The target is a KTSC domain-containing protein from Comamonadaceae.

Target sequence: MPVTTSAPAARTDEAELIVIAMKPVKSQQVASIGYDAGSKTLAVTFTRGPGTVYQYPGVDAKVHADFLAAESIGTFFGKHIKTRPFKKFAPPKAA

Starting minibinder sequence: SERAVKEEILQALRDFMENHKKLMREYKEYSLDDYREYFRAYFRRAIRRYRRQGRLSERMQKVAEREFERDLAEFFRRFAEEERRRAQ

A model of the two together, with the target as the first chain:
């Protein structure tokens, strides 16, 4: 799971973060998913790592619906979401 | 109403904090203070967005801030109690 293993909580991209209601999902890779239709922003957190939230702009509502309906949420994420542009917001590390 | 907006923000924050409990237990590289600051930063961005949209007054922002700090303290108090119980 490249995103989970490659996304340490080192830095935050603070600009334009959108707070989105997140719902837990059943997946070994993905912990929660949220979607803001107004901005077309999909938010994801993962089961491993520090709890970084990833936000993917430009995600159509149909893609979000397909993601939630996928037989494997983890596989759908890897094939259709992971490669998209994103911003992330990670817990800050102590100095 | 702006009261409903405030409640929406606070609920999203409570859910966000709750969704992080498992990781807070398991990912020891970060302290509880690190997560407290993370949740505060996340809350501030929510407030900033709703203020920009004109959906939250300055007065209601101050109410939301006070109530968020109350929710935050309660969350960490409960987490500490749960961790103490798990250690038994």
């Amino acid at each position: 799971m490249p995103v989970t293993t490659s996304a340490p909580a080192a830095r935050t991209d603070e600009a334009e973060l959108i707070v989105i209601a997140m719902k837990p999902v059943k997946s070994q890779q993905v912990a929660s998913i949220g979607y803001d239709a107004g901005s077309k922003t999909l938010a994801v957190t993962f089961t491993r790592g520090p709890g970084t939230v990833y936000q993917y702009p430009g995600v159509d509502a149909k893609v979000h619906a397909d993601f939630l309906a996928a037989e494997s949420i983890g596989t759908f994420f890897g094939k259709h979401i992971k490669t998209r542009p994103f911003k992330k917001f990670a817990p800050p590390k102590a100095a | 109403s702006e009261r409903a907006v405030k409640e929406e923000i606070l609920q999203a924050l409570r859910d966000f904090m709750e969704n992080h409990k498992k990781l807070m237990r398991e990912y020891k590289e970060y302290s509880l203070d690190d997560y407290r600051e993370y949740f505060r930063a996340y809350f501030r961005r929510a407030i900033r967005r709703y203020r920009r949209q004109g959906r939250l007054s300055e007065r209601m922002q101050k109410v939301a801030e006070r109530e968020f700090e109350r929710d935050l303290a309660e969350f960490f108090r409960r987490f500490a109690e749960e961790e103490r119980r798990r250690a038994q």

All structures and binding effects described here are predicted by computation, and none has been measured.

What happens when the starting binder takes Leu23Ile and Glu29Ser?

The design ranks far lower than the start. Binder Leu23, in helix 1, originally rests against target Arg48, while loop residue Glu29 has no stable partner. The variant has no reliably modelled binding position, so neither substitution can be singled out.

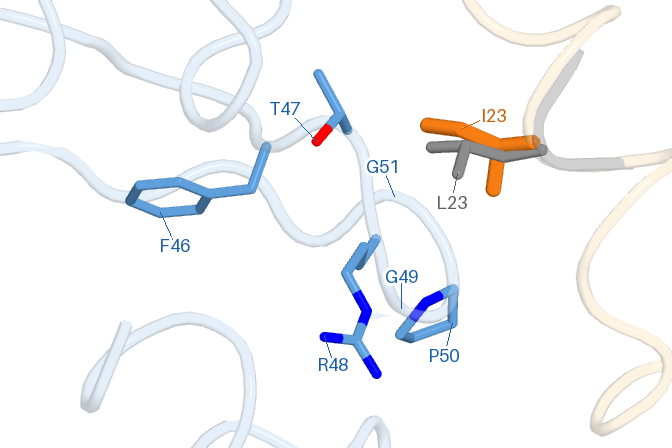
Leu23Ile overlaid on the earlier pose near target Arg48 and Pro50, with the old side chain gray, the new one orange and target residues blue. Throughout, dashed lines are the polar contacts of just the one model drawn; the description keeps to bonds found in a majority of the models.

How does Ala46Glu, in helix 2, compare with the start?

It is predicted to be strongly deleterious. Binder Ala46 sits against target Val19, and with glutamate no convincing complex emerges. A larger, charged side chain probably fits poorly against this nonpolar spot.

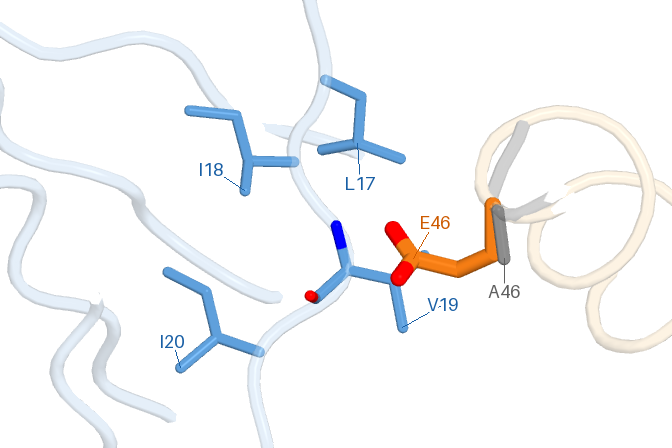
Ala46Glu overlaid on the earlier pose beside target Ile18 and Val19.

What do Asn19Ile and Arg49Gln do together?

They outperform the start by a wide margin in silico, and this design becomes the running best. In helix 1, binder Asn19 only grazes the target, whereas Ile19 settles against target Met22 and Ser32. In helix 2, Gln49 keeps arginine's contact with target Ile18 and adds a hydrogen bond to the backbone of target Val19. Either the nonpolar packing or the new bond could account for the gain, as could both.

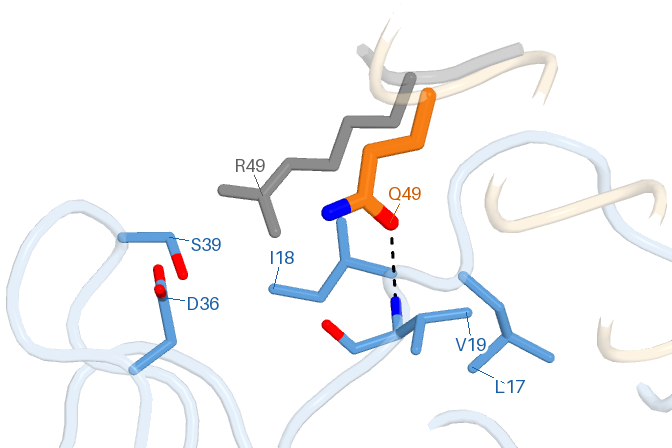
Arg49Gln beside target Leu17, Ile18 and Val19.

How does the running best respond to Asp34Ile and Tyr38His in helix 2?

The pair is expected to hurt. Binder Ile34 makes firmer contact than aspartate with target Pro92 and Ala94. His38, however, loses tyrosine's hydrogen bonds to the backbone of target Gly51 and Phe89 and its packing against target Pro92, and binder Tyr30 loses its bond to target Pro91. The shorter histidine probably cannot reach where the tyrosine hydroxyl does, though its effect is not isolated.

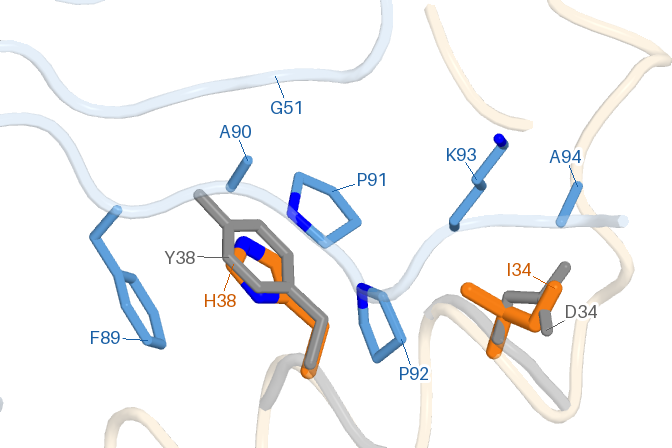
Tyr38His and Asp34Ile with target Gly51, Phe89, Pro92 and Ala94.

What is the effect of Tyr27Asp, in the loop after helix 1?

This design ranks lower than the running best. Binder Tyr27 lies against target Gly49 and Pro50, which aspartate hardly reaches, and binder Tyr30 loses its hydrogen bond to the backbone of target Pro91. The likely cost is a negative charge placed near the target backbone with no compensating contact.

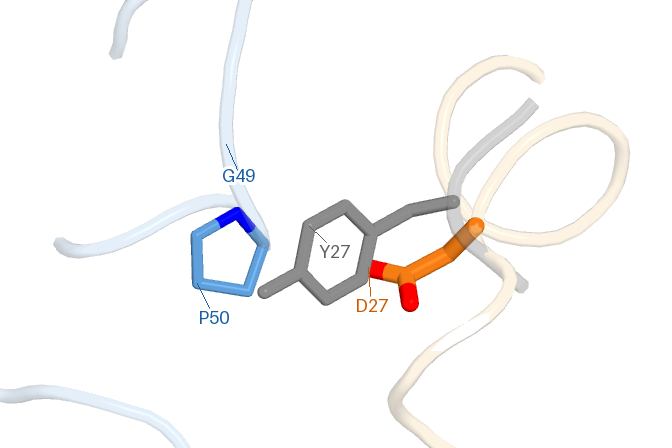
Tyr27Asp beside target Gly49 and Pro50.

And Tyr27Asn at the same position?

It is predicted to be neutral, and the running best keeps tyrosine. Binder Asn27 trades the ring's packing for a hydrogen bond to the backbone of target Gly49, which may compensate: its amide can donate a hydrogen bond, unlike charged aspartate. Binder Tyr30 loses its bond here too, so that loss alone is unlikely to explain the aspartate result.

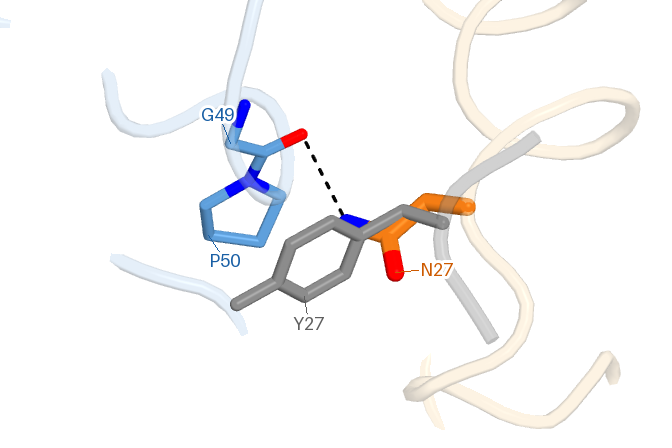
Tyr27Asn beside target Gly49 and Pro50.

Where does a design with Leu23Phe and Ala46Glu rank?

It ranks far lower than the running best, in which binder Leu23 only skims the target loop from Phe46 to Gly51 and binder Ala46 meets target Val19. The variant cannot be placed on the target with confidence. Ala46Glu has that effect by itself, so little can be learned about phenylalanine.

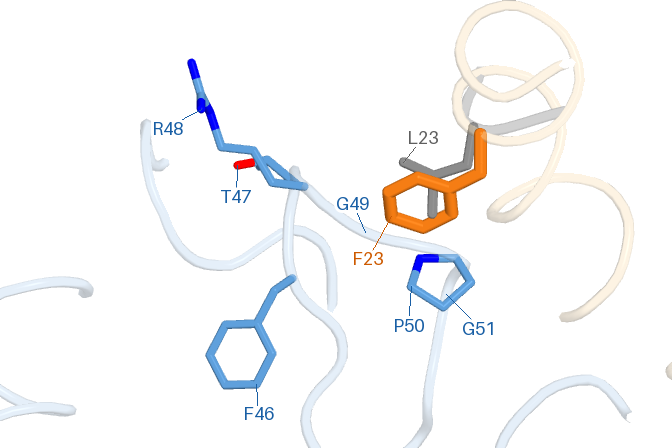
Leu23Phe overlaid on the earlier pose along target Phe46 to Gly51.

What does His20Tyr do in helix 1?

The substitution underperforms in silico. Both side chains touch target Gly51 and hydrogen-bond to its backbone, so the local contacts do not explain the drop. Elsewhere, binder Ala41 loses contact with target Phe89, which may reflect a small shift caused by the larger ring.

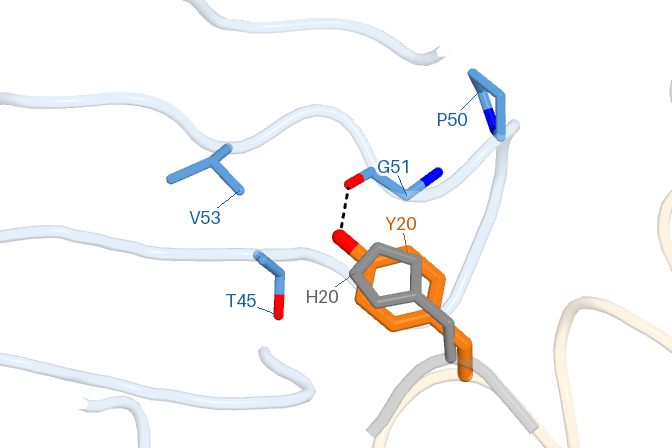
His20Tyr with target Thr45, Pro50, Gly51 and Val53.

What follows from Tyr35Val and Tyr38Leu in helix 2?

They are expected to hurt severely, and no dependable complex is modelled. In the running best, binder Tyr35 rests on target Pro50 and bonds to its backbone. Binder Tyr38 bridges the backbones of target Gly51 and Phe89 while lying along target Phe89 to Pro92. Valine and leucine offer neither a flat ring nor a hydroxyl, which suggests that hydrophobicity alone is insufficient at one or both sites.

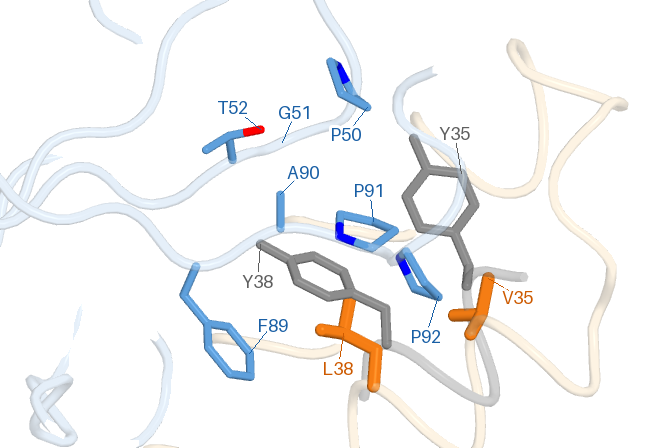
Tyr38Leu and Tyr35Val with target Pro50, Gly51 and Phe89 to Pro92.

How does the binder fare with Phe16Ser and Tyr42His?

The combination is predicted to be highly deleterious, leaving the binding position uncertain. Binder Phe16 in helix 1 normally covers target Val53, and Tyr42 in helix 2 contacts target Val19 and Phe89. Smaller, more polar residues would probably bury this hydrophobic surface less well, but their separate costs are unknown.

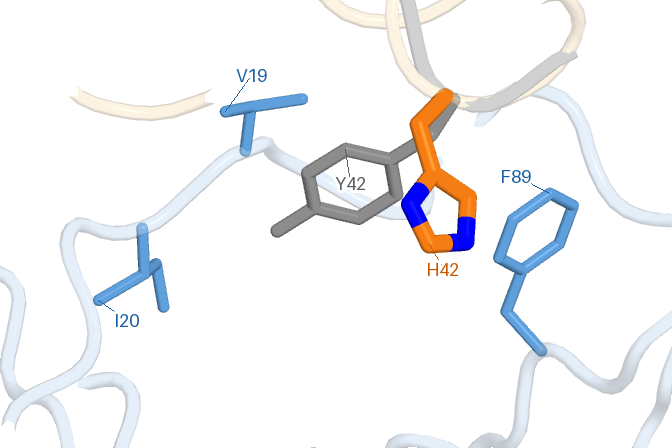
Tyr42His overlaid on the earlier pose near target Val19, Ile20 and Phe89.

What about Leu23Pro combined with Ala41Arg?

This design ranks higher and becomes the running best. Binder Pro23 nestles against target Pro50, which leucine merely brushes. In helix 2, Arg41 retains alanine's contact with target Phe89, reaches target Pro92 and forms a salt bridge with target Glu14. Binder Tyr35 and Glu37 gain contacts with target Pro91 and Pro92 respectively, and binder Tyr42 bonds to the backbone of target Ile20, although binder Tyr30 loses its backbone bond. Proline often disrupts helices, but here it may reshape helix 1 to suit the target loop.

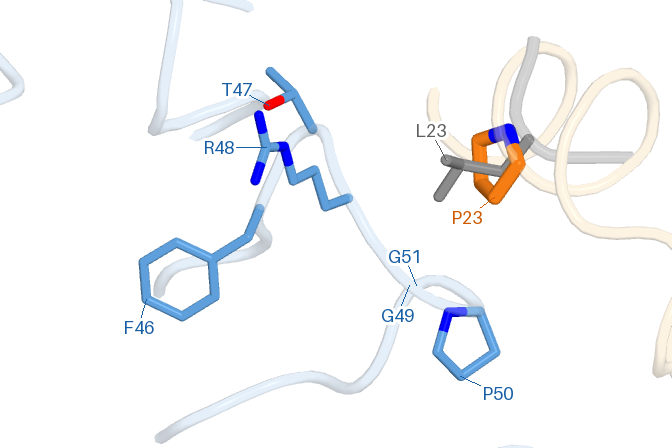
Leu23Pro along the target loop from Phe46 to Gly51.

Does Tyr27Arg alter the ranking?

It ranks about level with the running best and is not carried forward. Binder Arg27 gives up the packing against target Gly49 and Pro50 without finding a lasting partner, and binder Arg41 loses contact with target Phe89. The contacts do not explain this tolerance, but the ring at position 27 appears dispensable in this design.

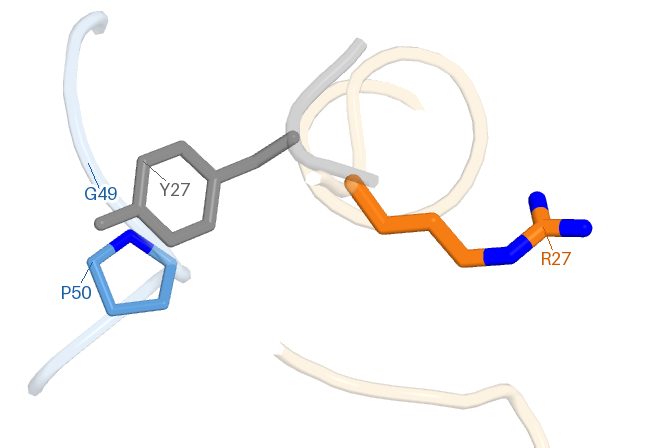
Tyr27Arg beside target Gly49 and Pro50.

What happens with Pro23Leu while Arg41 stays in place?

The reversal underperforms in silico, so proline remains. Binder Leu23 contacts target Thr47 instead of Pro50. Binder Arg41 gains a bond to the backbone of target Ala90, but binder Asp34, Tyr35 and Arg45 lose packing against target Ala94, Pro91 and Glu14 respectively. This comparison isolates a predicted benefit of proline, perhaps through how the whole binder is seated.

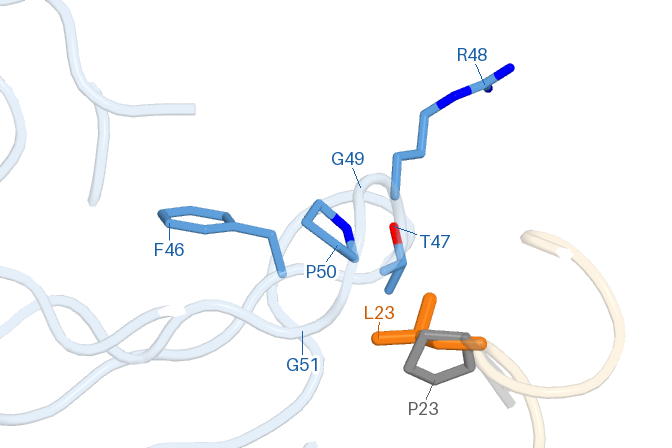
Pro23Leu with target Thr47, Arg48 and Pro50.

How do Tyr38Val and Gln49Val perform?

Together they rank far lower, with no trustworthy bound arrangement. Valine's side chain cannot make the hydrogen bonds from binder Tyr38 to target Gly51 and Phe89, or from binder Gln49 to target Val19. Its branching near the backbone also suits helices poorly. Either substitution could be responsible.

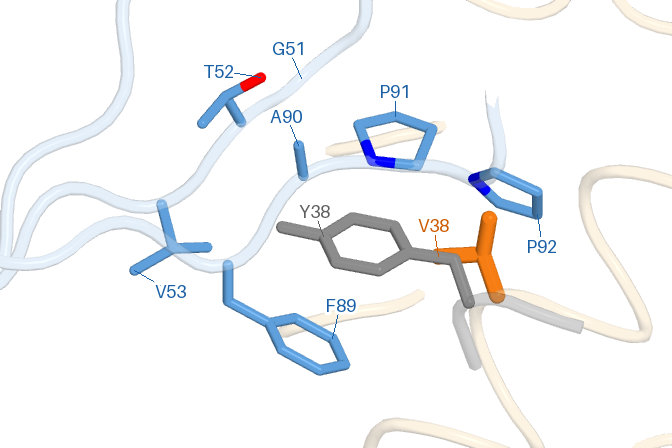
Tyr38Val with target Gly51 and Phe89 to Pro92.

What comes of Ala12Ile in helix 1?

It is predicted to be beneficial and joins the running best. Binder Ala12 makes only glancing contact with target Val19, whereas isoleucine packs against target Ala21. The larger nonpolar side chain plausibly fills space that alanine leaves open.

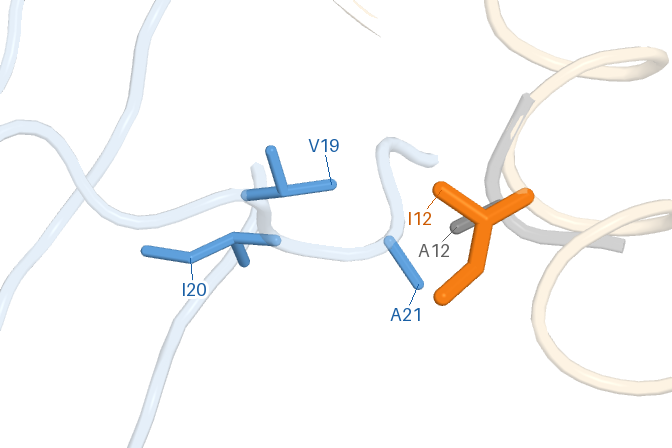
Ala12Ile beside target Val19, Ile20 and Ala21.

What do Arg45Ile and Ala46Ser do in helix 2?

They are predicted to be neutral and are not retained. Binder Ile45 keeps arginine's contacts with target Leu17 and Phe89 and adds target Glu14, Ile18 and Val19, so broader contact need not raise the ranking. Binder Ser46 still meets target Val19, suggesting that a small polar residue fits there, although opposing effects could be cancelling.

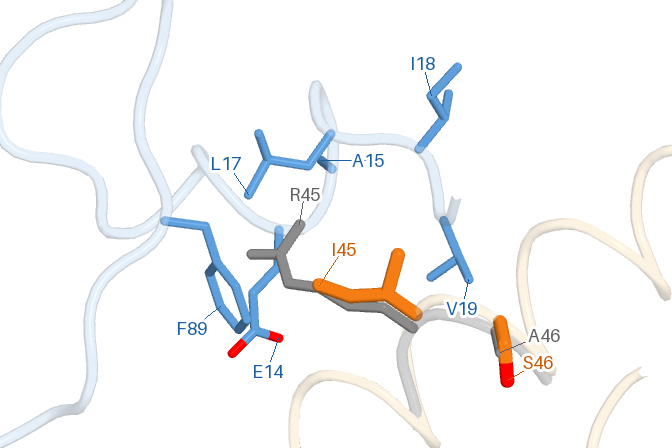
Arg45Ile and Ala46Ser with target Glu14, Leu17, Ile18, Val19 and Phe89.

How do Ile19Trp and Tyr27Val compare with the running best?

They are expected to hurt. Binder Trp19 contacts target Pro24 in place of Met22 and Ser32, while Val27 preserves the contacts with target Gly49 and Pro50. Binder Tyr42 loses its bond to target Ile20, and binder Arg45 exchanges target Phe89 for Val19. The bulky tryptophan may displace the binder, though the pairing leaves this uncertain.

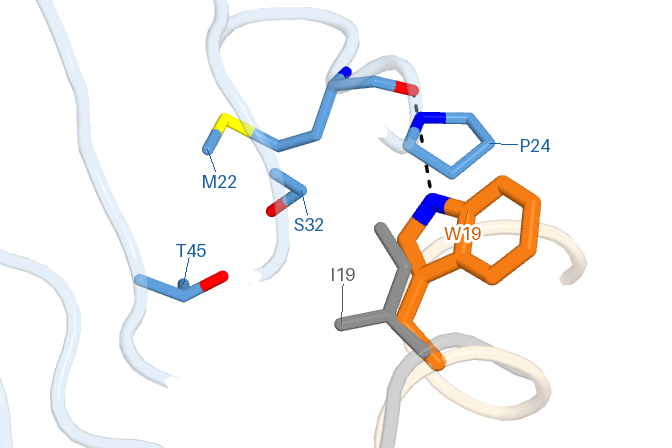
Ile19Trp with target Met22, Pro24, Ser32 and Thr45.

Which design ranks highest overall?

It carries Ala12Ile, Asn19Ile, Leu23Pro, Ala41Arg and Arg49Gln, ranks far higher than the start, and has a confidently predicted interface.

Final sequence: SERAVKEEILQILRDFMEIHKKPMREYKEYSLDDYREYFRRYFRRAIRQYRRQGRLSERMQKVAEREFERDLAEFFRRFAEEERRRAQ

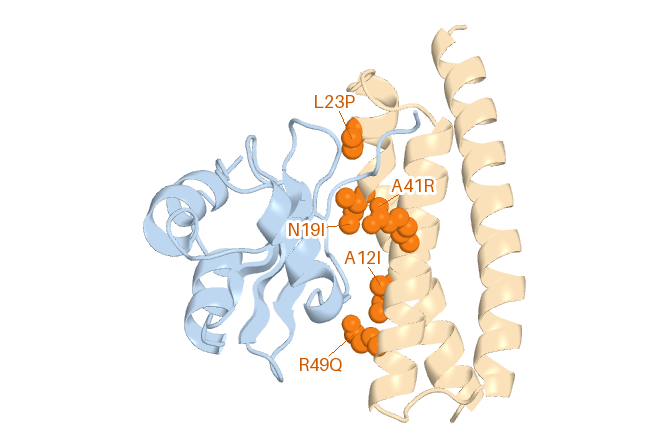
The final complex, with the target pale blue, the binder pale orange and side chains that differ from the start as orange spheres.

What does this target want from a binder?

The predictions favor nonpolar packing combined with hydrogen bonds to the target's backbone. On binder helix 2, Tyr35, Tyr38 and Tyr42 supply both, bonding to target Pro50, Gly51, Phe89 and Ile20. Every design replacing one of them ranks lower, though each includes a second substitution. Binder Gln49 adds a bond to target Val19, Arg41 and Arg45 lie against target Phe89, and position 46 is best kept small.

On helix 1, the predictions favor Ile12, Phe16 and Ile19 against target Ala21, Val53 and Met22 respectively, with His20 at target Gly51 and Pro23 at target Pro50. Binder loop position 27 is more forgiving, accepting asparagine or arginine as well as tyrosine.

The predictions disfavor glutamate at binder position 46 most clearly, along with aspartate at 27, tyrosine at 20 and a return to leucine at 23. Paired substitutions also argue, less directly, against tryptophan at 19 and against shrinking the aromatic side chains at 16, 35, 38 and 42.